Nanobody design against a NifB/NifX family protein

The target is a NifB/NifX family molybdenum-iron cluster-binding protein from Bacteroidota, possibly a single domain of it: MKIAIAASENHVKSQVDPHFGRCDWYCFFDTDTKQIEFVENTFRHHIEKAGCEAVDFMSGTGINIAIAGRFGSKVVEAFRANKIQMIVPEKAKTIEEIINQIK

The starting nanobody, numbered sequentially along its chain, is: QVQLQESGGGLVQAGGSLRLSCAVSGSSLSLYYMGWYRQAPGKQREFVASIFPRGYTGYRDSVKGRFTISRDNAKNTVYLQMNSLKPEDTAVYYCNALYPPSSPNRFFAQYWGQGTQVTVSS

The predicted pose of the binder on its target:
Amino acid sequence: MKIAIAASENHVKSQVDPHFGRCDWYCFFDTDTKQIEFVENTFRHHIEKAGCEAVDFMSGTGINIAIAGRFGSKVVEAFRANKIQMIVPEKAKTIEEIINQIK
Amino acid sequence: QVQLQESGGGLVQAGGSLRLSCAVSGSSLSLYYMGWYRQAPGKQREFVASIFPRGYTGYRDSVKGRFTISRDNAKNTVYLQMNSLKPEDTAVYYCNALYPPSSPNRFFAQYWGQGTQVTVSS
């Protein structure tokens, strides 16, 4: 599985960000290969259409699951249409804690 | 293979202007999430501006209103017009291309240019 996690910083000890569209970073994790990659969220600088361009990007990466504290309504609608599962952790977690839970 | 070549850097007085170019070879730039980043000595590389496949643009707050990113798909080139330059804009400027379609061992492809020096004197 390929997973995108909203991250506050570009390392695994950082927090899962409360906002999928406004986080500073995305952490990509592959549960099969254990590969981890970070990319800066430049979509947040595109106030208009940021959600639609972020969804286009995420759909192209082949993720199955997105993880954040909250998802905006336009992101929810588009992720459902693209069969991307959205997960909101029950409590504040680090990226590392999330990765260890889903292995 | 995709390659990015920056040009247009140089020395300019404060208040002046420069236009950076990033020529894309090996693929059509319209498929890519294109961006400009900069790195000053002793600092982390920072985002400056982006232009995405649908043509929408975004800017770092400190350059909004002074810098304009654009592209020419026929020339396969991205531009950064930098006006009202300040000494704090002094940095090496890098072109970046991000391609979301994954391969078995990657989530996305990312390419960087070699960088072009911009120096703003007071």

All structures and effects on binding described here are computed, and none has been tested by experiment.

What does L98I, in the nanobody's CDR3, do to the starting design?

Prediction: The change is harmless, and the starting design remains the incumbent. Leu98 rests against the target's Val39 and Phe57, whereas isoleucine, which branches closer to the backbone, reaches only Phe57. The binder's Phe108 also loses contact with Phe57. This greasy patch seems to tolerate a little repacking.

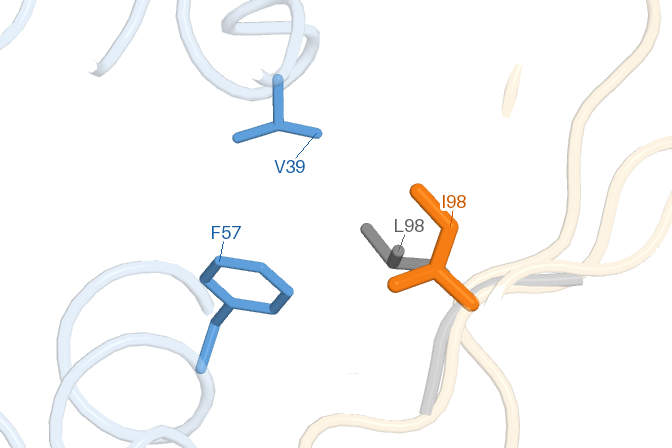
L98I beside target Val39 and Phe57, with the old side chain in gray, the new one in orange and target residues in blue. These views use one predicted model apiece and draw its polar contacts as dashes; the text counts only contacts that most of the models share.

How does P101T, further along CDR3, compare?

Prediction: The candidate ranks higher and becomes the incumbent. Pro101 only grazes the target's Gly60, and threonine grazes Gly60 and Thr61, while the binder's Phe107 slips off target Gln35. These contacts hardly explain the gain. Replacing proline frees a backbone NH and relaxes the loop, which may let it settle more comfortably.

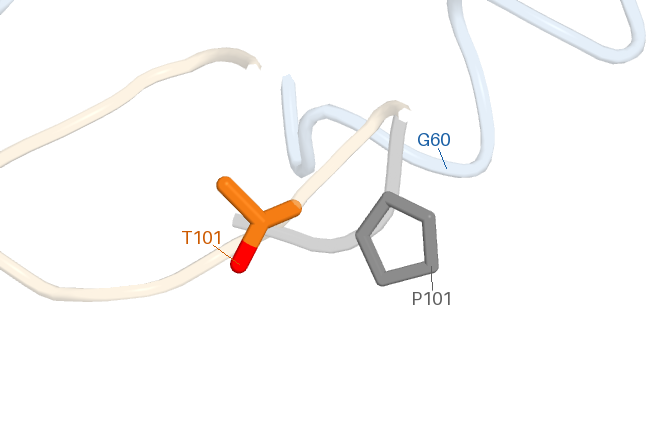
P101T next to target Gly60.

What happens with T101P+N105G, both in CDR3?

Prediction: The modelled interaction gets weaker, so the incumbent stays. The restored proline is again in faint contact with target Gly60 alone. The backbone of binder Asn105 hydrogen-bonds to target Gln35, which glycine merely brushes. Undoing the previous gain probably explains some of the decline, but the glycine's share cannot be separated.

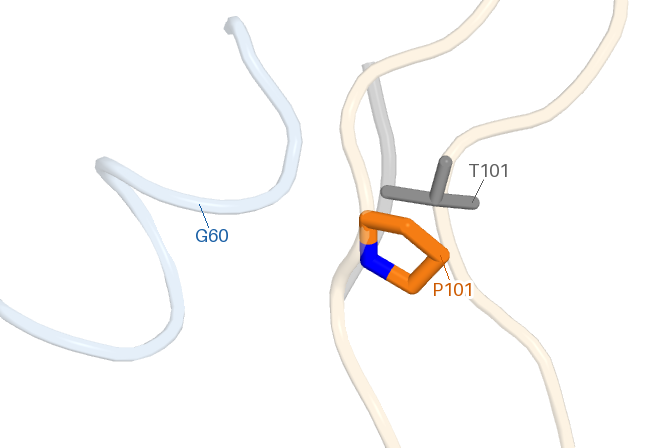
T101P next to target Gly60.

What comes of placing a large aromatic residue late in CDR3 with A109Y?

Prediction: Predicted affinity increases, and Tyr109 is carried forward with Thr101. Neither alanine nor tyrosine holds a steady contact with the target here. Elsewhere in the loop, the backbone of Arg106 gains a hydrogen bond to target Lys2. The benefit is probably indirect, perhaps because the ring supports a loop shape that fits the target.

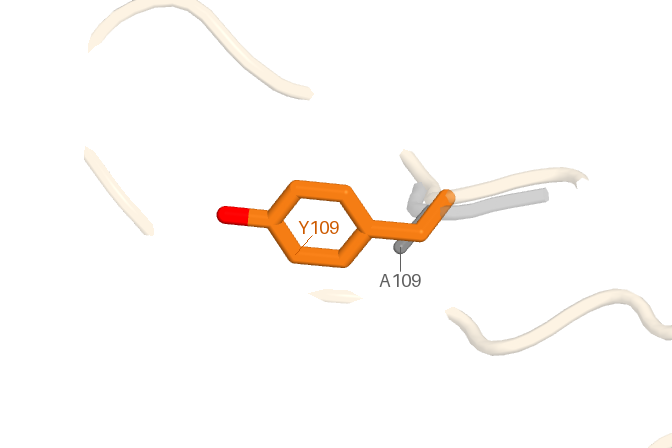
A109Y, with no target residue near enough to be drawn.

How does Y33R+F52L, exchanging aromatic residues in CDR1 and CDR2, fare?

Prediction: It ranks lower and is set aside. Tyr33 lies against the target's helical Phe43 and Phe57 and hydrogen-bonds to the Phe57 backbone. Arginine gives all this up for a hydrogen bond to target Thr42. Leu52 keeps the contacts of Phe52 with target Phe43, His46 and Glu53, losing only Thr42. Putting a charge in place of a ring that suits this aromatic surface is the likelier cause, although neither change is tested alone.

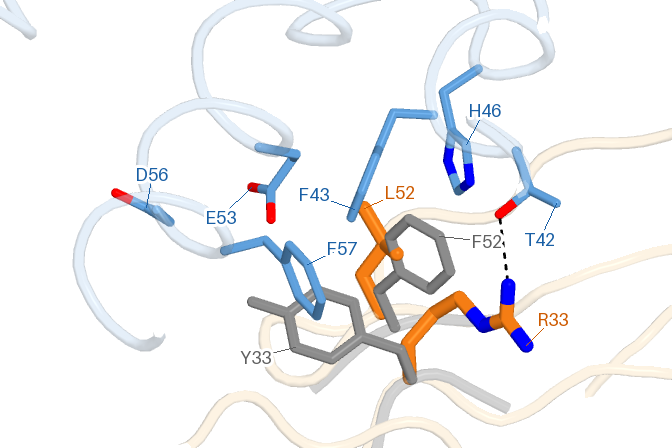
Y33R+F52L among target Thr42, Phe43, His46, Glu53, Asp56 and Phe57.

What is the effect of Y99K in CDR3?

Prediction: The ranking is essentially unchanged, and the incumbent keeps Tyr99. That tyrosine has no lasting contact with the target, and lysine only skims target Phe57. A backbone hydrogen bond appears between binder Thr101 and target Gly60, without evident benefit. Side chain 99 seems to contribute little to the interface.

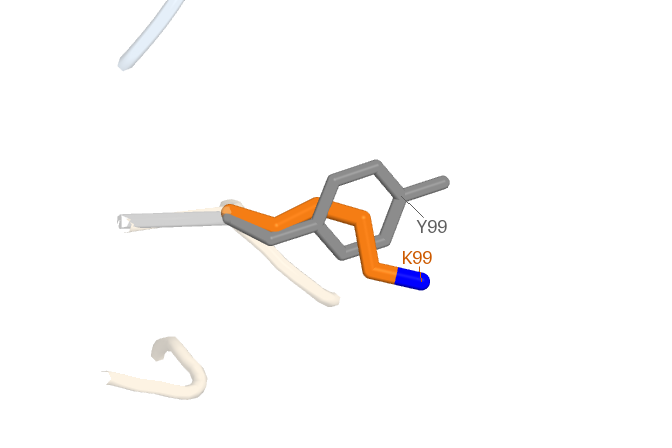
Y99K, with no target residue within drawing range.

What about S28P in CDR1?

Prediction: This change is predicted to be harmless, and it is not adopted. Neither serine nor proline engages the target steadily, so the loop apparently accepts a stiffer residue here. The binder's Phe107 regains its contact with target Gln35, too small a difference to move the ranking.

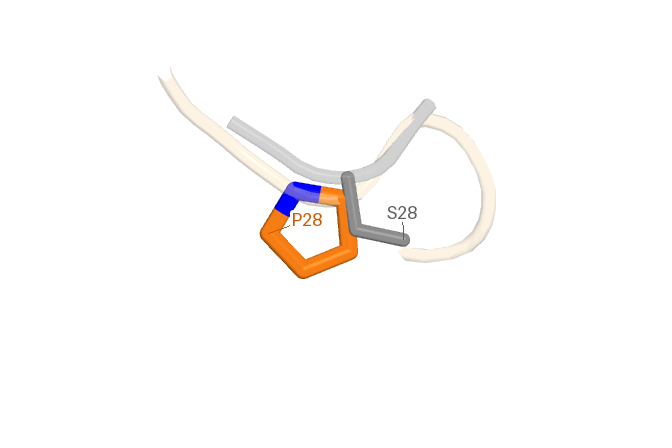
S28P, with no target residue close enough to show.

How does R54K, trading one positive side chain for another in CDR2, turn out?

Prediction: Predicted affinity holds steady, so Arg54 stays. Both arginine and lysine form a salt bridge with Asp56 on a target helix, and binder Phe107 again picks up target Gln35. A positive charge on a long, flexible side chain appears sufficient for this acidic site.

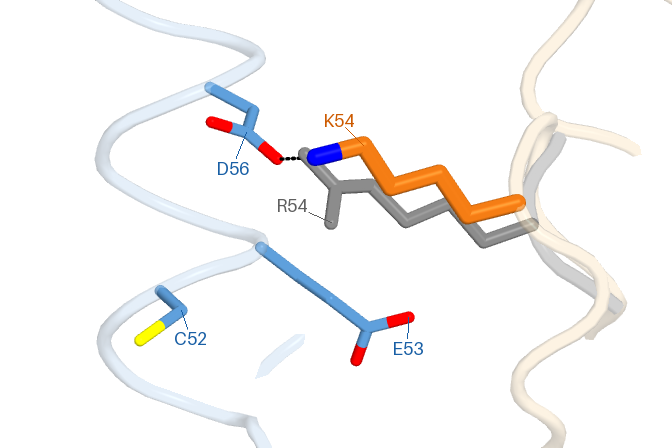
R54K near target Cys52, Glu53 and Asp56.

What follows from F52T+S102T, which puts threonine into both CDR2 and CDR3?

Prediction: The modelled interaction gets stronger, and the new incumbent carries both threonines along with Thr101 and Tyr109. Phe52 spans target Thr42, Phe43, His46 and Glu53. The smaller Thr52 touches just Phe43 and Glu53, but adds a hydrogen bond to Glu53, and the binder's Arg54 now forms a salt bridge with that glutamate too. A small polar residue may suit this acidic spot better than a bulky ring.

In CDR3, Thr102 keeps the serine's backbone hydrogen bond to target Lys2, while the backbone bond to target Gly60 passes from binder position 102 to Thr101. The new chemistry lies mostly around position 52, but the credit belongs to the pair.

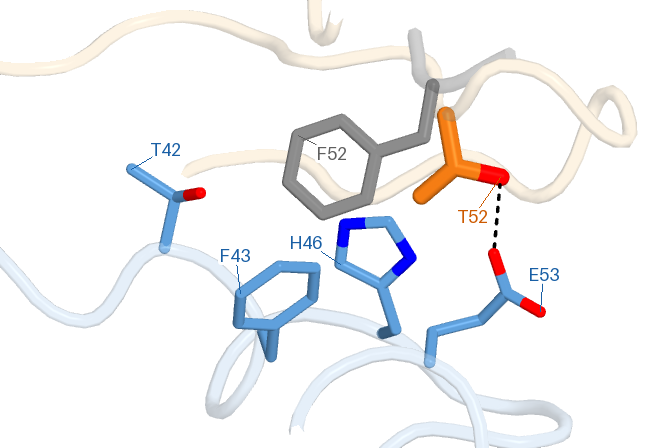
F52T among target Thr42, Phe43, His46 and Glu53.

In this new setting, how does R54K+L98I perform?

Prediction: The candidate ranks level with the incumbent, which is retained. Lys54 keeps the salt bridge to target Asp56 and still leans on Glu53, but loses arginine's salt bridge to it. Ile98 again touches target Phe57 without Val39, and the backbone of binder Thr57 loses its hydrogen bond to target His46. None of these lost contacts appears essential, including the recently gained bridge to Glu53.

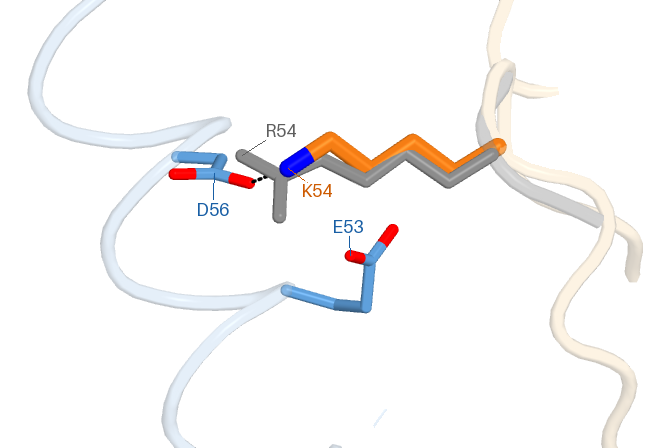
R54K beside target Glu53 and Asp56.

What does removing a hydroxyl from CDR2 with Y56F do?

Prediction: The modelled interaction is about as strong as before, and Tyr56 remains. Either ring lies against the target's Glu48, Lys49 and Glu53, probably along the hydrocarbon parts of these charged residues. The hydroxyl seems dispensable.

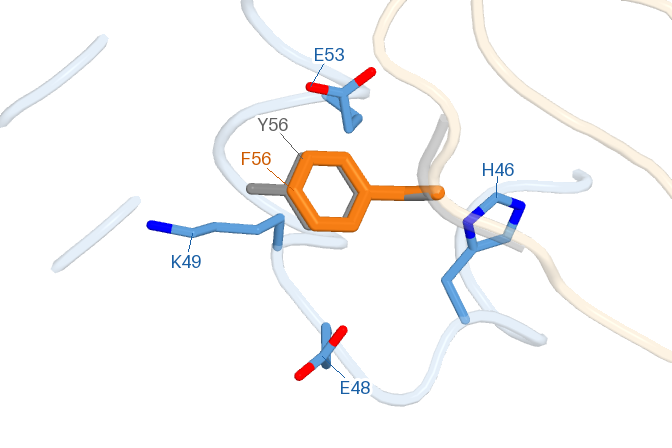
Y56F near target His46, Glu48, Lys49 and Glu53.

How does the design respond to F108K in CDR3?

Prediction: Predicted affinity decreases sharply, and the change is rejected. Phe108 nestles among the target's strand residues Phe28, Glu37 and Val39 and the helical Phe57. Lysine makes only a glancing contact with Glu37, despite their opposite charges.

The surrounding interface rearranges as well. Binder Tyr109 moves onto target Phe28 and bonds through its backbone to Glu37, and binder Pro100 trades packing against target Thr61 for a backbone hydrogen bond. Hydrogen bonds from binder Tyr33 to target Phe57 and from binder Thr102 to target Lys2 disappear. Phe108 looks like a hydrophobic anchor whose loss the new contacts cannot offset.

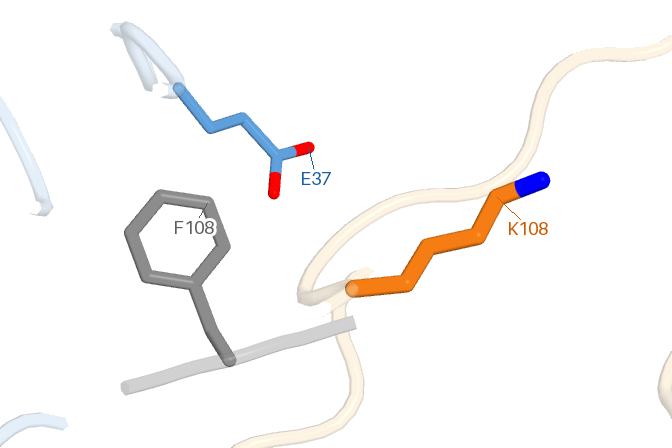
F108K near target Glu37, with the old binder laid onto the new pose.

What happens when R106S shortens a CDR3 side chain and removes its charge?

Prediction: The ranking hardly moves, leaving the incumbent in place. Position 106 hydrogen-bonds to target Lys2 through its backbone, which serine does just as arginine does. That probably explains why such different side chains are interchangeable.

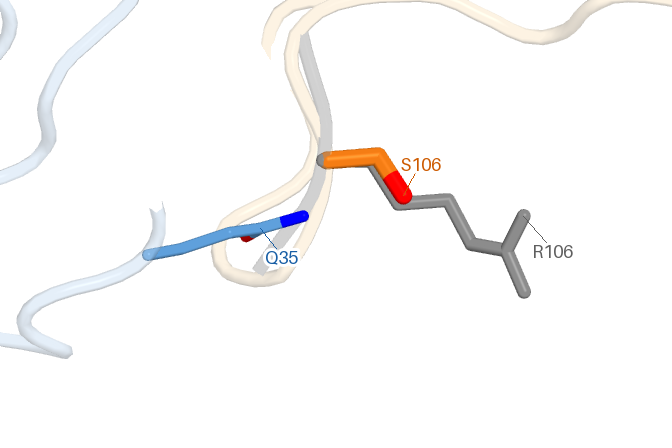
R106S near target Gln35.

How does T101S+T102S, trimming neighbouring CDR3 residues, compare?

Prediction: The pair is harmless in the model, and the threonines stay. Ser101 gives up the backbone hydrogen bond to target Gly60 and only lightly touches Lys2, Gly60, Thr61 and Gly62. Ser102 takes over the Gly60 bond while releasing Lys2. The loop seems able to redistribute its backbone bonds, with no clear need for the threonine methyl groups.

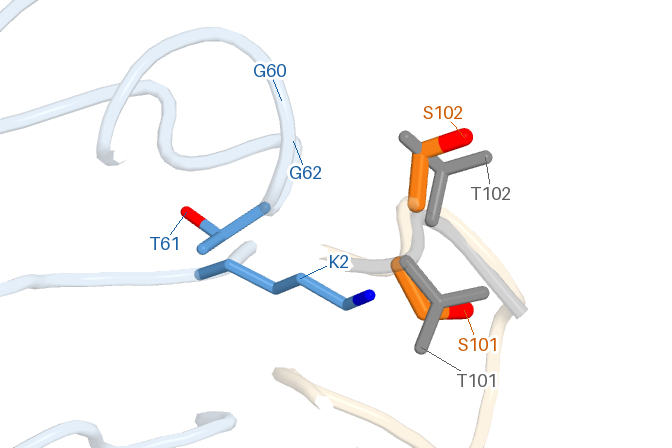
T101S+T102S beside target Lys2, Gly60, Thr61 and Gly62.

What is the result of S50T+F107I, in CDR2 and CDR3?

Prediction: The combination is predicted to be harmful and is dropped. Ser50 hydrogen-bonds to target His46, whereas threonine sits against Thr42 instead. Phe107 spreads over target Lys2, Phe28, Phe29, Asp30, Gln35 and Glu37, a broad strand surface well matched to a flat ring. Isoleucine reaches only Phe28 and Thr61.

Binder Thr57 also loses its backbone bond to target His46, binder Phe108 leaves target Phe57, and the backbone bond to target Lys2 shifts from Thr102 to Thr101. Either the reduced packing or the loosened hold on His46 could be responsible.

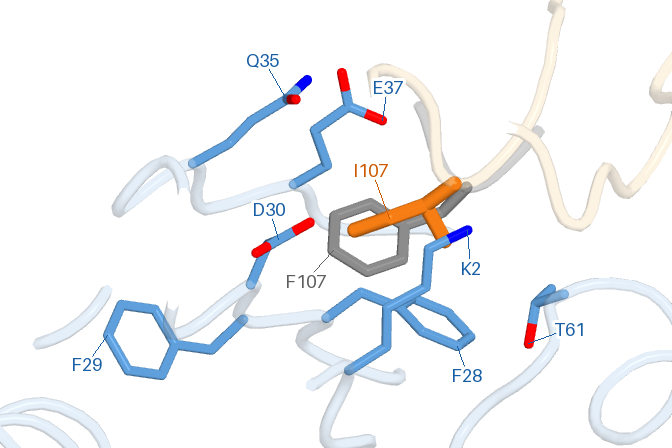
F107I among target Lys2, Phe28, Phe29, Asp30, Gln35, Glu37 and Thr61.

What does T57V, replacing a CDR2 hydroxyl with a methyl group, bring?

Prediction: Predicted affinity stays about the same, and Thr57 is kept. Its backbone hydrogen-bonds to target His46, while the similarly shaped valine only grazes His46 and Ile47. As with R54K+L98I, this bond can apparently be spared.

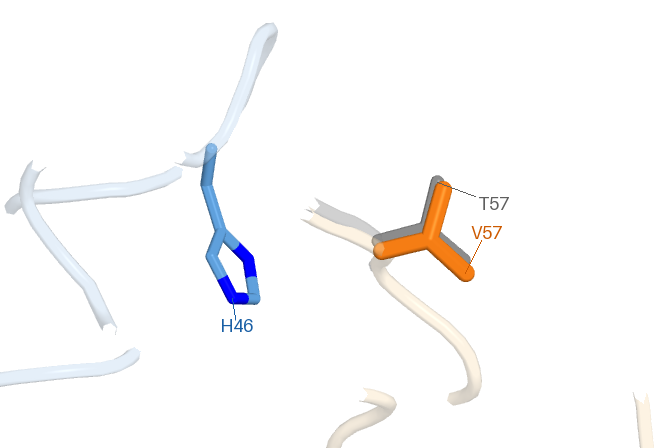
T57V next to target His46.

The best design overall carries F52T+P101T+S102T+A109Y and ranks far higher than the start, with a confidently modelled interface: QVQLQESGGGLVQAGGSLRLSCAVSGSSLSLYYMGWYRQAPGKQREFVASITPRGYTGYRDSVKGRFTISRDNAKNTVYLQMNSLKPEDTAVYYCNALYPTTSPNRFFYQYWGQGTQVTVSS

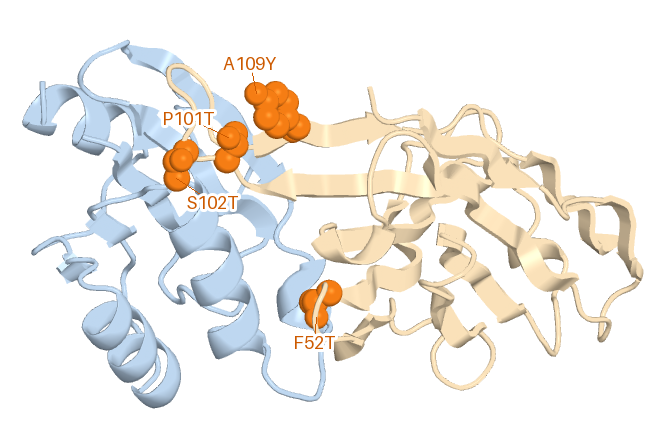
The whole final complex, with the target in pale blue, the binder in pale orange and side chains that differ from the start as orange spheres.

What does this target want from a binder?

The predictions favor aromatic cover for its hydrophobic surface. The clearest case is binder Phe108, against target Phe28, Val39 and Phe57. Binder Phe107 on the strands and Tyr33 against target Phe43 and Phe57 also look worth keeping, as does Ser50 bonded to target His46, though each is changed only as part of a pair. Leucine or isoleucine serves at binder position 98. The binder's Phe47 and Pro100 add packing but are never varied.

Around the target's acidic Glu53 and Asp56, the models favor a small hydrogen-bonding threonine at binder position 52, introduced together with Thr102. They accept arginine or lysine at 54 and tyrosine or phenylalanine at 56. Near target Lys2 and Gly60, CDR3 works largely through its backbone, and small polar residues suit positions 101 and 102. Tyr109 is favored despite having no steady target contact, while binder positions 28, 57, 99 and 106 tolerate the substitutions tried.

Above all, the predictions argue against replacing Phe108 with a charged residue such as lysine. They also disfavor proline at 101 and the combinations Y33R+F52L and S50T+F107I, both of which strip aromatic packing from the interface.